Client: The target is a bacterial nucleotidyltransferase domain-containing protein.

Target sequence: MPELQVEPKDLRIIQRILRTLVPGMEVWAFGSRVHGENLKPFSDLDLVVISPVPLPCLQMLDLKEAFTESDLPFKVDLLDWSTLGESFRKKIAQSYLVVQLS

Starting nanobody: QVKLEESGGGSVQTGGSLRLTCAASGRTSSIKQMGWFRQAPGKEREFVSGIVVKRGYKGYADSVKGRFTISRDNAKNTVDLQMNSLKPEDTAIYYCAAAKRKQLSDDESEYDYWGQGTQVTVSS

Predicted complex (target, then binder):
Amino acid sequence: MPELQVEPKDLRIIQRILRTLVPGMEVWAFGSRVHGENLKPFSDLDLVVISPVPLPCLQMLDLKEAFTESDLPFKVDLLDWSTLGESFRKKIAQSYLVVQLS
Amino acid sequence: QVKLEESGGGSVQTGGSLRLTCAASGRTSSIKQMGWFRQAPGKEREFVSGIVVKRGYKGYADSVKGRFTISRDNAKNTVDLQMNSLKPEDTAIYYCAAAKRKQLSDDESEYDYWGQGTQVTVSS
Repeated sequence: MPELQVEPKDLRIIQRILRTLVPGMEVWAFGSRVHGENLKPFSDLDLVVISPVPLPCLQMLDLKEAFTESDLPFKVDLLDWSTLGESFRKKIAQSYLVVQLS
Repeated sequence: QVKLEESGGGSVQTGGSLRLTCAASGRTSSIKQMGWFRQAPGKEREFVSGIVVKRGYKGYADSVKGRFTISRDNAKNTVDLQMNSLKPEDTAIYYCAAAKRKQLSDDESEYDYWGQGTQVTVSS
């Protein structure tokens, strides 16, 4: 089974932040840490919150700050599904992993 | 503030080795990662290697992977770059850089402090 390409301790950090700041929301990982192409230690982790409407600005800011202040050794690039164009949504949907269920 | 000073640069023949050292001074407790960039004449400055201070998490550019090793002395505010199997393409000014963020990055805009650079020249 494909797994998110991060260390287990980093996965725990990611999951804790998401559970705390976007509880009950589905979140997907996509990009190089999912498909493995050109993966580097410094590759960002790409996350998208599967929101039906735009997340409040403060909620998104708090989420970004939590990742920045965490002990993760790579950046997290956070997106809001509700703000994405249709073609990009289709691209993400071709290859992703669920990191938090609703 | 933070000061970064590089040492160990010089000239070497193809296949040779050099060890660069970067020493940080000043308010060094704010530094969460350190690394190396290089700039060859007429080219953009590019990432070489980086290390996250606390975790020892390391990254390398593809062009140096397997030949260069970054290390940090836990007792000192220094980072070393051991450069083995040097090629003429490695000729550049090597810059030490440091960041207050814990996240390793190959993007020079993410680094807060910069050294003056040290020349490395690799001849045929």

Consultant: Every structure and binding effect discussed here is computed, not measured.

Client: Numbering sequentially along each chain, the first variant swaps the binder's R to S at position 101, L to N at 104 and S to G at 105. What happens?

Consultant: The modelled interaction gets much weaker, with no reliable placement of the binder. In the starting design, our template, the CDR3 residue L104 rests against target F42 and shares a backbone hydrogen bond with P73. Losing that hydrophobic side chain may outweigh removing R101 from beside the target's like-charged K75, but the swaps cannot be separated.

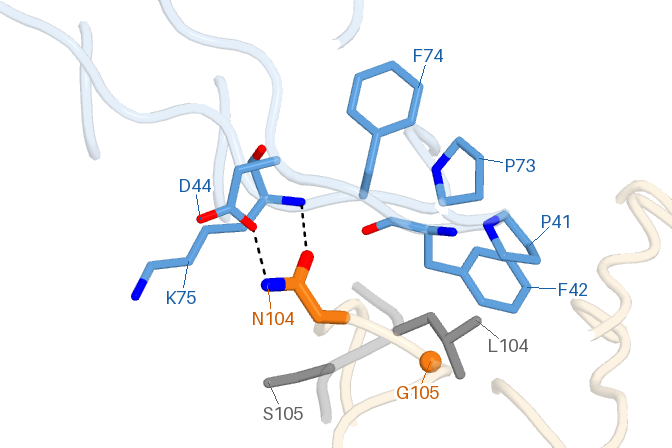
L to N at 104 and S to G at 105 near target F42 and P73, with old side chains gray, new ones orange and target residues blue. Here and below, any dashes link polar atoms that lie close in one sampled model; the description keeps to bonds found in a majority of the models.

Client: What about D to P at position 106?

Consultant: The modelled interaction gets stronger, and this becomes the template. Both residues lie against target F42. Proline probably suits that aromatic ring better than a charged carboxylate does, and may also stiffen CDR3.

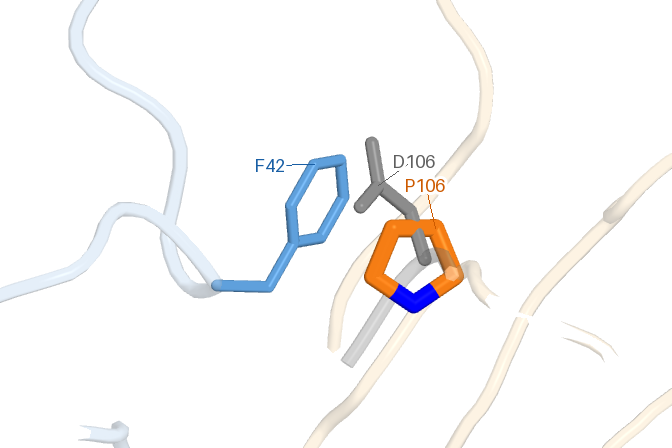
D to P at 106, beside target F42.

Client: Next, K to I at position 58, L to M at 104 and E to W at 110?

Consultant: Together they make the modelled interaction much weaker. M104 keeps the backbone bond to target P73 but loses F42, W110 trades a salt bridge with target K75 for side-chain contact, and I58 drifts off target P41. The binder gains contact with target T68, but its K54 and R55 lose salt bridges to D71 and E7, suggesting a shift across the interface.

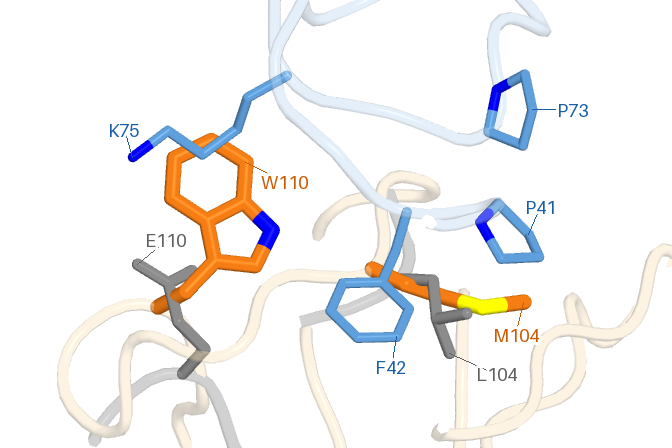
L to M at 104 and E to W at 110, with target F42, P73 and K75.

Client: And E to W at position 110 alone?

Consultant: The modelled interaction is essentially unchanged, so the template keeps E110. Glutamate pairs with the charge of target K75, while tryptophan lies against that lysine. The two arrangements appear roughly equivalent.

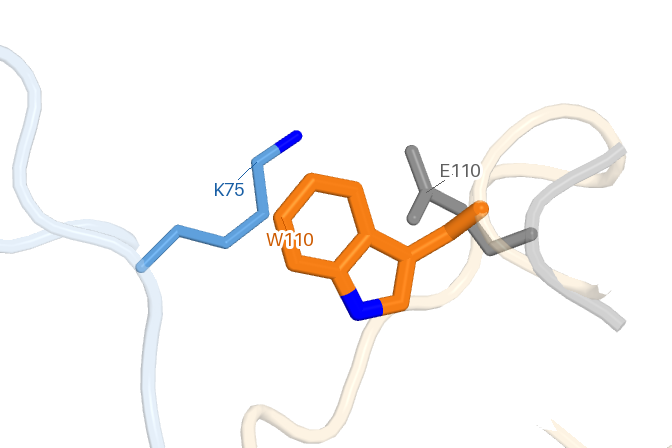
E to W at 110, beside target K75.

Client: How does P to L at position 106 fare?

Consultant: The modelled interaction becomes far weaker, and the binder finds no dependable position. Hydrophobicity alone is evidently not enough beside target F42. Leucine may be too bulky for a spot that accepts both proline and the smaller aspartate.

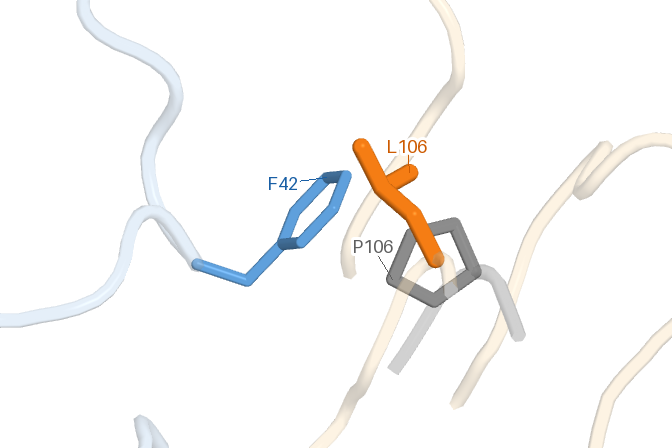
P to L at 106, beside target F42.

Client: Take L to M at position 104, E to A at 108 and E to W at 110.

Consultant: The result is a much weaker modelled interaction, with no trustworthy arrangement. In the template, L104 meets target F42 and P73, E110 pairs with K75, and E108 has no lasting contact. The swap at 110 is neutral alone, which points to the others or to the combination.

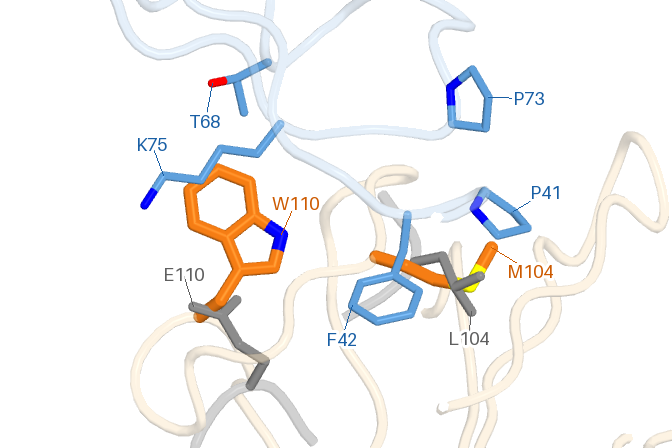
L to M at 104 and E to W at 110, near target F42, P73 and K75.

Client: What of R to K at position 55, G to V at 59 and L to I at 104?

Consultant: Again the modelled interaction gets far weaker, and the placement is uncertain. The template's R55, in CDR2, forms salt bridges with target E7 and D10, hydrogen-bonds to the backbone of D71 and lies against P73. Lysine might not span all that, while the other swaps put branched side chains near target F42. Any of them could be responsible.

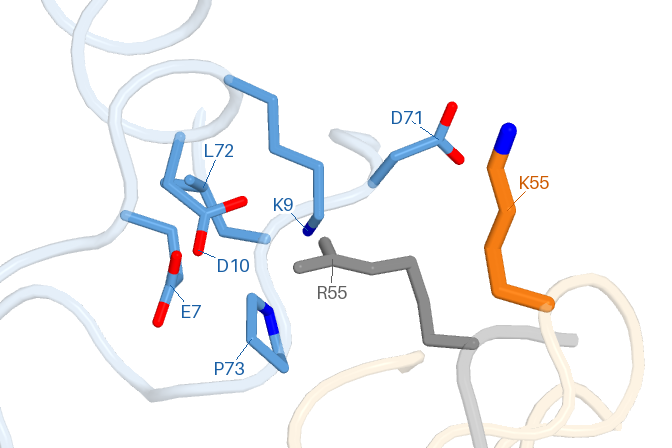
R to K at 55, among target E7, D10, D71 and P73.

Client: Suppose we swap R to L at position 55, Y to W at 57 and P to N at 106.

Consultant: The modelled interaction gets much weaker, leaving no credible complex. Leucine cannot form R55's salt bridges, tryptophan lacks the hydroxyl with which Y57 probably bonds to the backbone of target P41, and asparagine puts a polar group by target F42. Their individual costs are unknown.

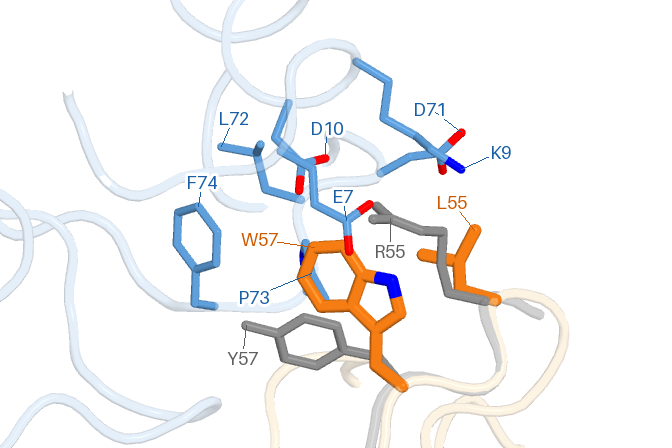
Y to W at 57 and R to L at 55, laid onto the earlier design's pose near target E7, D10 and P73.

Client: And K to F at position 54?

Consultant: This gives a weaker modelled interaction. The template's K54 forms a salt bridge with target D71, whereas phenylalanine only grazes it. The charge pair seems to be lost with little in return.

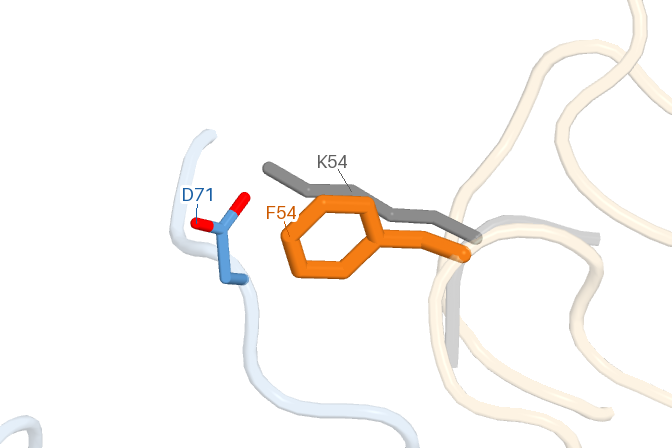
K to F at 54, beside target D71.

Client: Now V to L at position 53, K to I at 58 and L to M at 104?

Consultant: The modelled interaction gets stronger, and all three swaps enter the template. M104 retains leucine's contacts with target F42 and P73, I58 brushes P41 as lysine does, and position 53 stays clear of the target. Binder Q103 gains contact with target T68, while K54 loses its salt bridge to D71 and K102 its bond to the E69 backbone. These contacts don't explain the gain, and no swap is isolated.

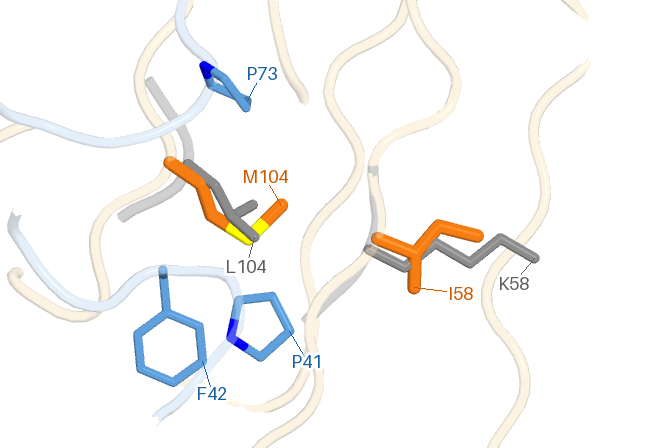
L to M at 104 and K to I at 58, with target P41, F42 and P73.

Client: What does R to K at position 55 do by itself?

Consultant: It makes the modelled interaction far weaker, with no convincing placement. Positive charge is therefore insufficient here. Arginine's longer reach and broad guanidinium group probably let it engage target E7, D10 and the D71 backbone at once.

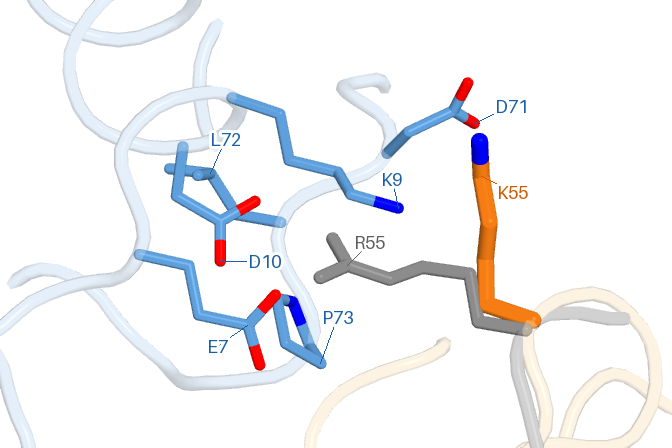
R to K at 55, laid onto the earlier design's pose among target E7, D10 and D71.

Client: How about K to F at position 54 on this template?

Consultant: The modelled interaction stays about level, and the swap is not kept. K54 now has no stable contact, and phenylalanine settles against target D71. The same swap presumably costs less here because there is no salt bridge to lose.

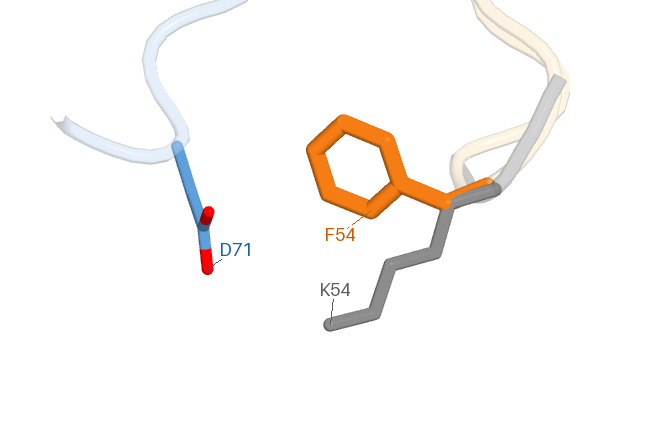
K to F at 54, next to target D71.

Client: And K to F at position 54 with G to D at 56 and E to W at 110?

Consultant: That yields a stronger modelled interaction and a new template. F54 rests against target D71, W110 lies along K75 in place of the salt bridge, and binder K102 regains its bond to the E69 backbone. Position 56 makes no persistent contact before or after. The swaps at 54 and 110 are each neutral alone, the latter on an earlier template, so the gain may come from D56 or from the combination.

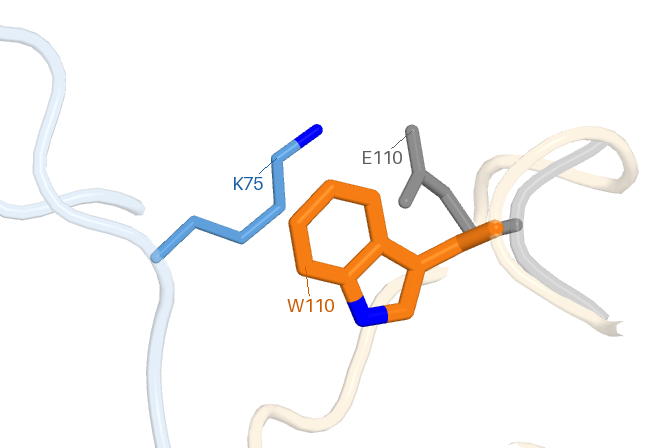
E to W at 110, next to target K75.

Client: Next, I to T at position 31, F to S at 54 and W to E at 110?

Consultant: The modelled interaction gets weaker. E110 restores the salt bridge with target K75, but S54 falls away from D71 and binder K102 loses its bond to E69. Position 31, in CDR1, stays off the target. The aromatic contacts may be worth more together than the charge pair, though the swap at 31 could matter indirectly.

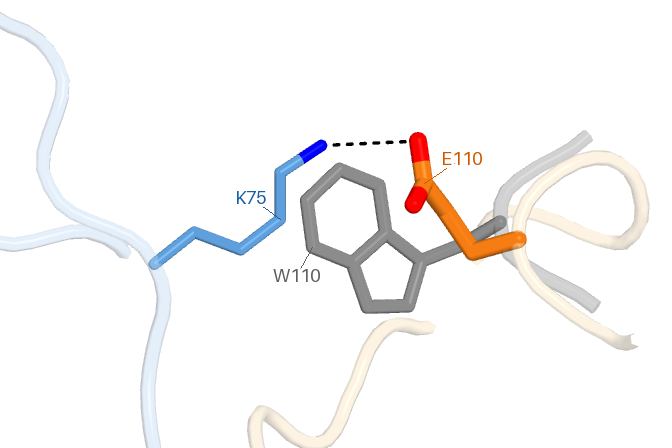
W to E at 110, beside target K75.

Client: What about G to M at position 59?

Consultant: A far weaker modelled interaction follows, without a reliable bound position. The binder's G59 sits just within reach of target P41 and F42, so there is probably little room for a side chain. That would also fit the earlier variant carrying valine here.

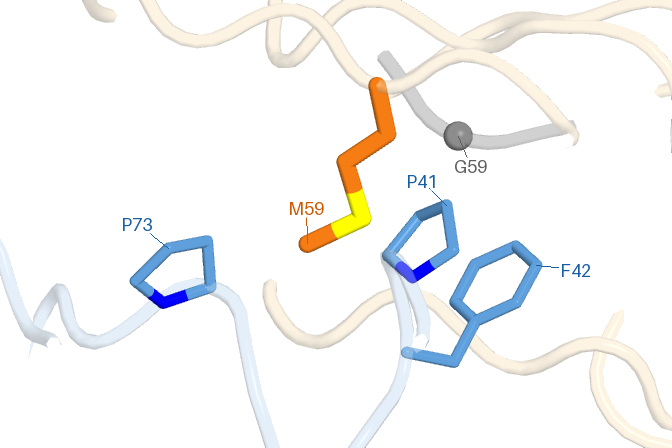
G to M at 59, near target P41, F42 and P73.

Client: And R to H at position 55?

Consultant: The modelled interaction gets much weaker. Histidine holds none of arginine's contacts with target E7, D10, D71 or P73. Being shorter and mostly uncharged, it probably cannot serve this acidic patch.

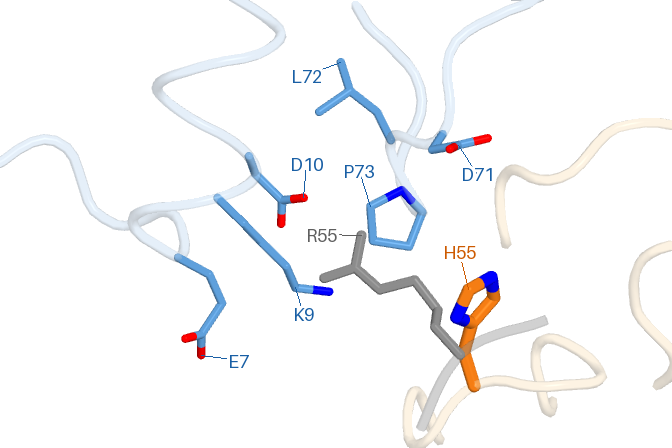
R to H at 55, among target E7, D10, D71 and P73.

Client: How does M to V at position 104 do?

Consultant: The modelled interaction turns far weaker. Valine still touches target F42 and keeps the backbone bond with P73, so the contacts don't account for it. Perhaps a short side chain that branches next to the backbone fits less well than leucine or methionine.

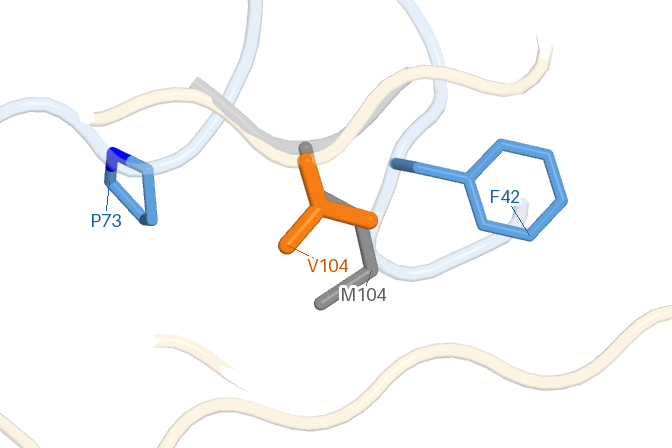
M to V at 104, with target F42 and P73.

Client: Then F to L at position 54, R to H at 55 and G to Q at 59?

Consultant: These leave the modelled interaction much weaker and the complex ill-defined. The template's F54 meets target D71, R55 reaches E7 and D10, and G59 sits by P41 and F42. Histidine at 55 is very costly alone and glutamine may add crowding, so we learn little about leucine at 54.

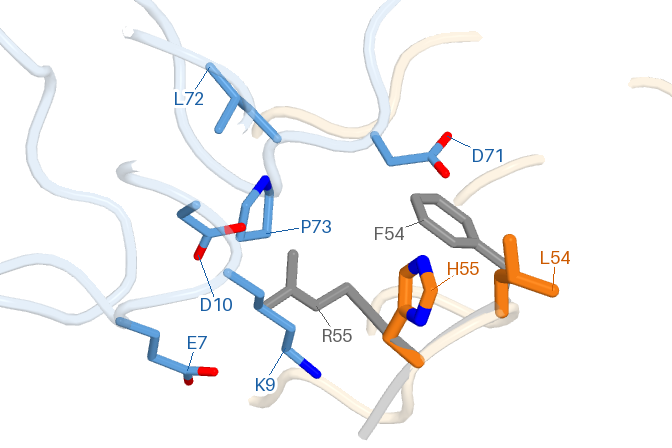
R to H at 55 and F to L at 54, laid onto the earlier design's pose near target E7, D10 and D71.

Client: Which design comes out best overall?

Consultant: The current template, whose modelled interaction is far stronger than the starting design's, with a confidently predicted interface. It carries L53, F54, D56, I58, M104, P106 and W110.

Final sequence: QVKLEESGGGSVQTGGSLRLTCAASGRTSSIKQMGWFRQAPGKEREFVSGIVLFRDYIGYADSVKGRFTISRDNAKNTVDLQMNSLKPEDTAIYYCAAAKRKQMSPDESWYDYWGQGTQVTVSS

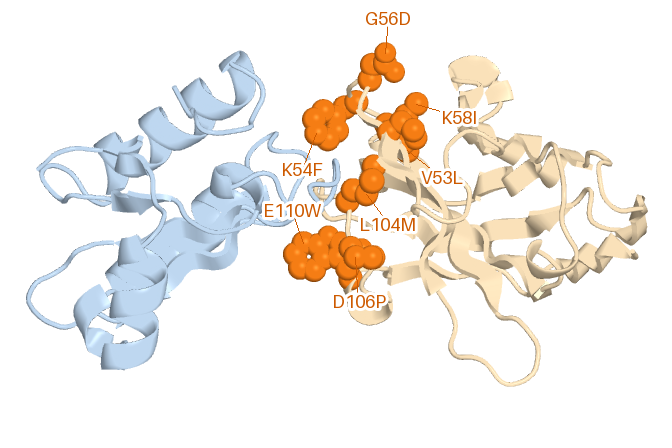
The whole final complex, with the target pale blue, the binder pale orange and side chains that differ from the start as orange spheres.

Client: So what does this target want from a binder?

Consultant: The predictions favor arginine at binder position 55, facing target E7 and D10, despite nearby K9. Around target F42, they favor proline at 106, methionine or leucine at 104, and glycine at 59. Aromatics at 54 and 110, against target D71 and K75, are favored only in combination, alongside D56.

Other binder residues carry the interface without being tested alone. Framework F47 meets target F42, and D62 pairs with K40. Y57 lies against P41 and P73, K102 pairs with D71, and Q103 bonds to the backbone of T68 and L72 while resting along P73 to K75.

The predictions argue against lysine or histidine at 55, added bulk at 59, valine at 104 and leucine at 106. Matching charge or hydrophobicity is not enough at this site, where reach and shape appear to matter as much.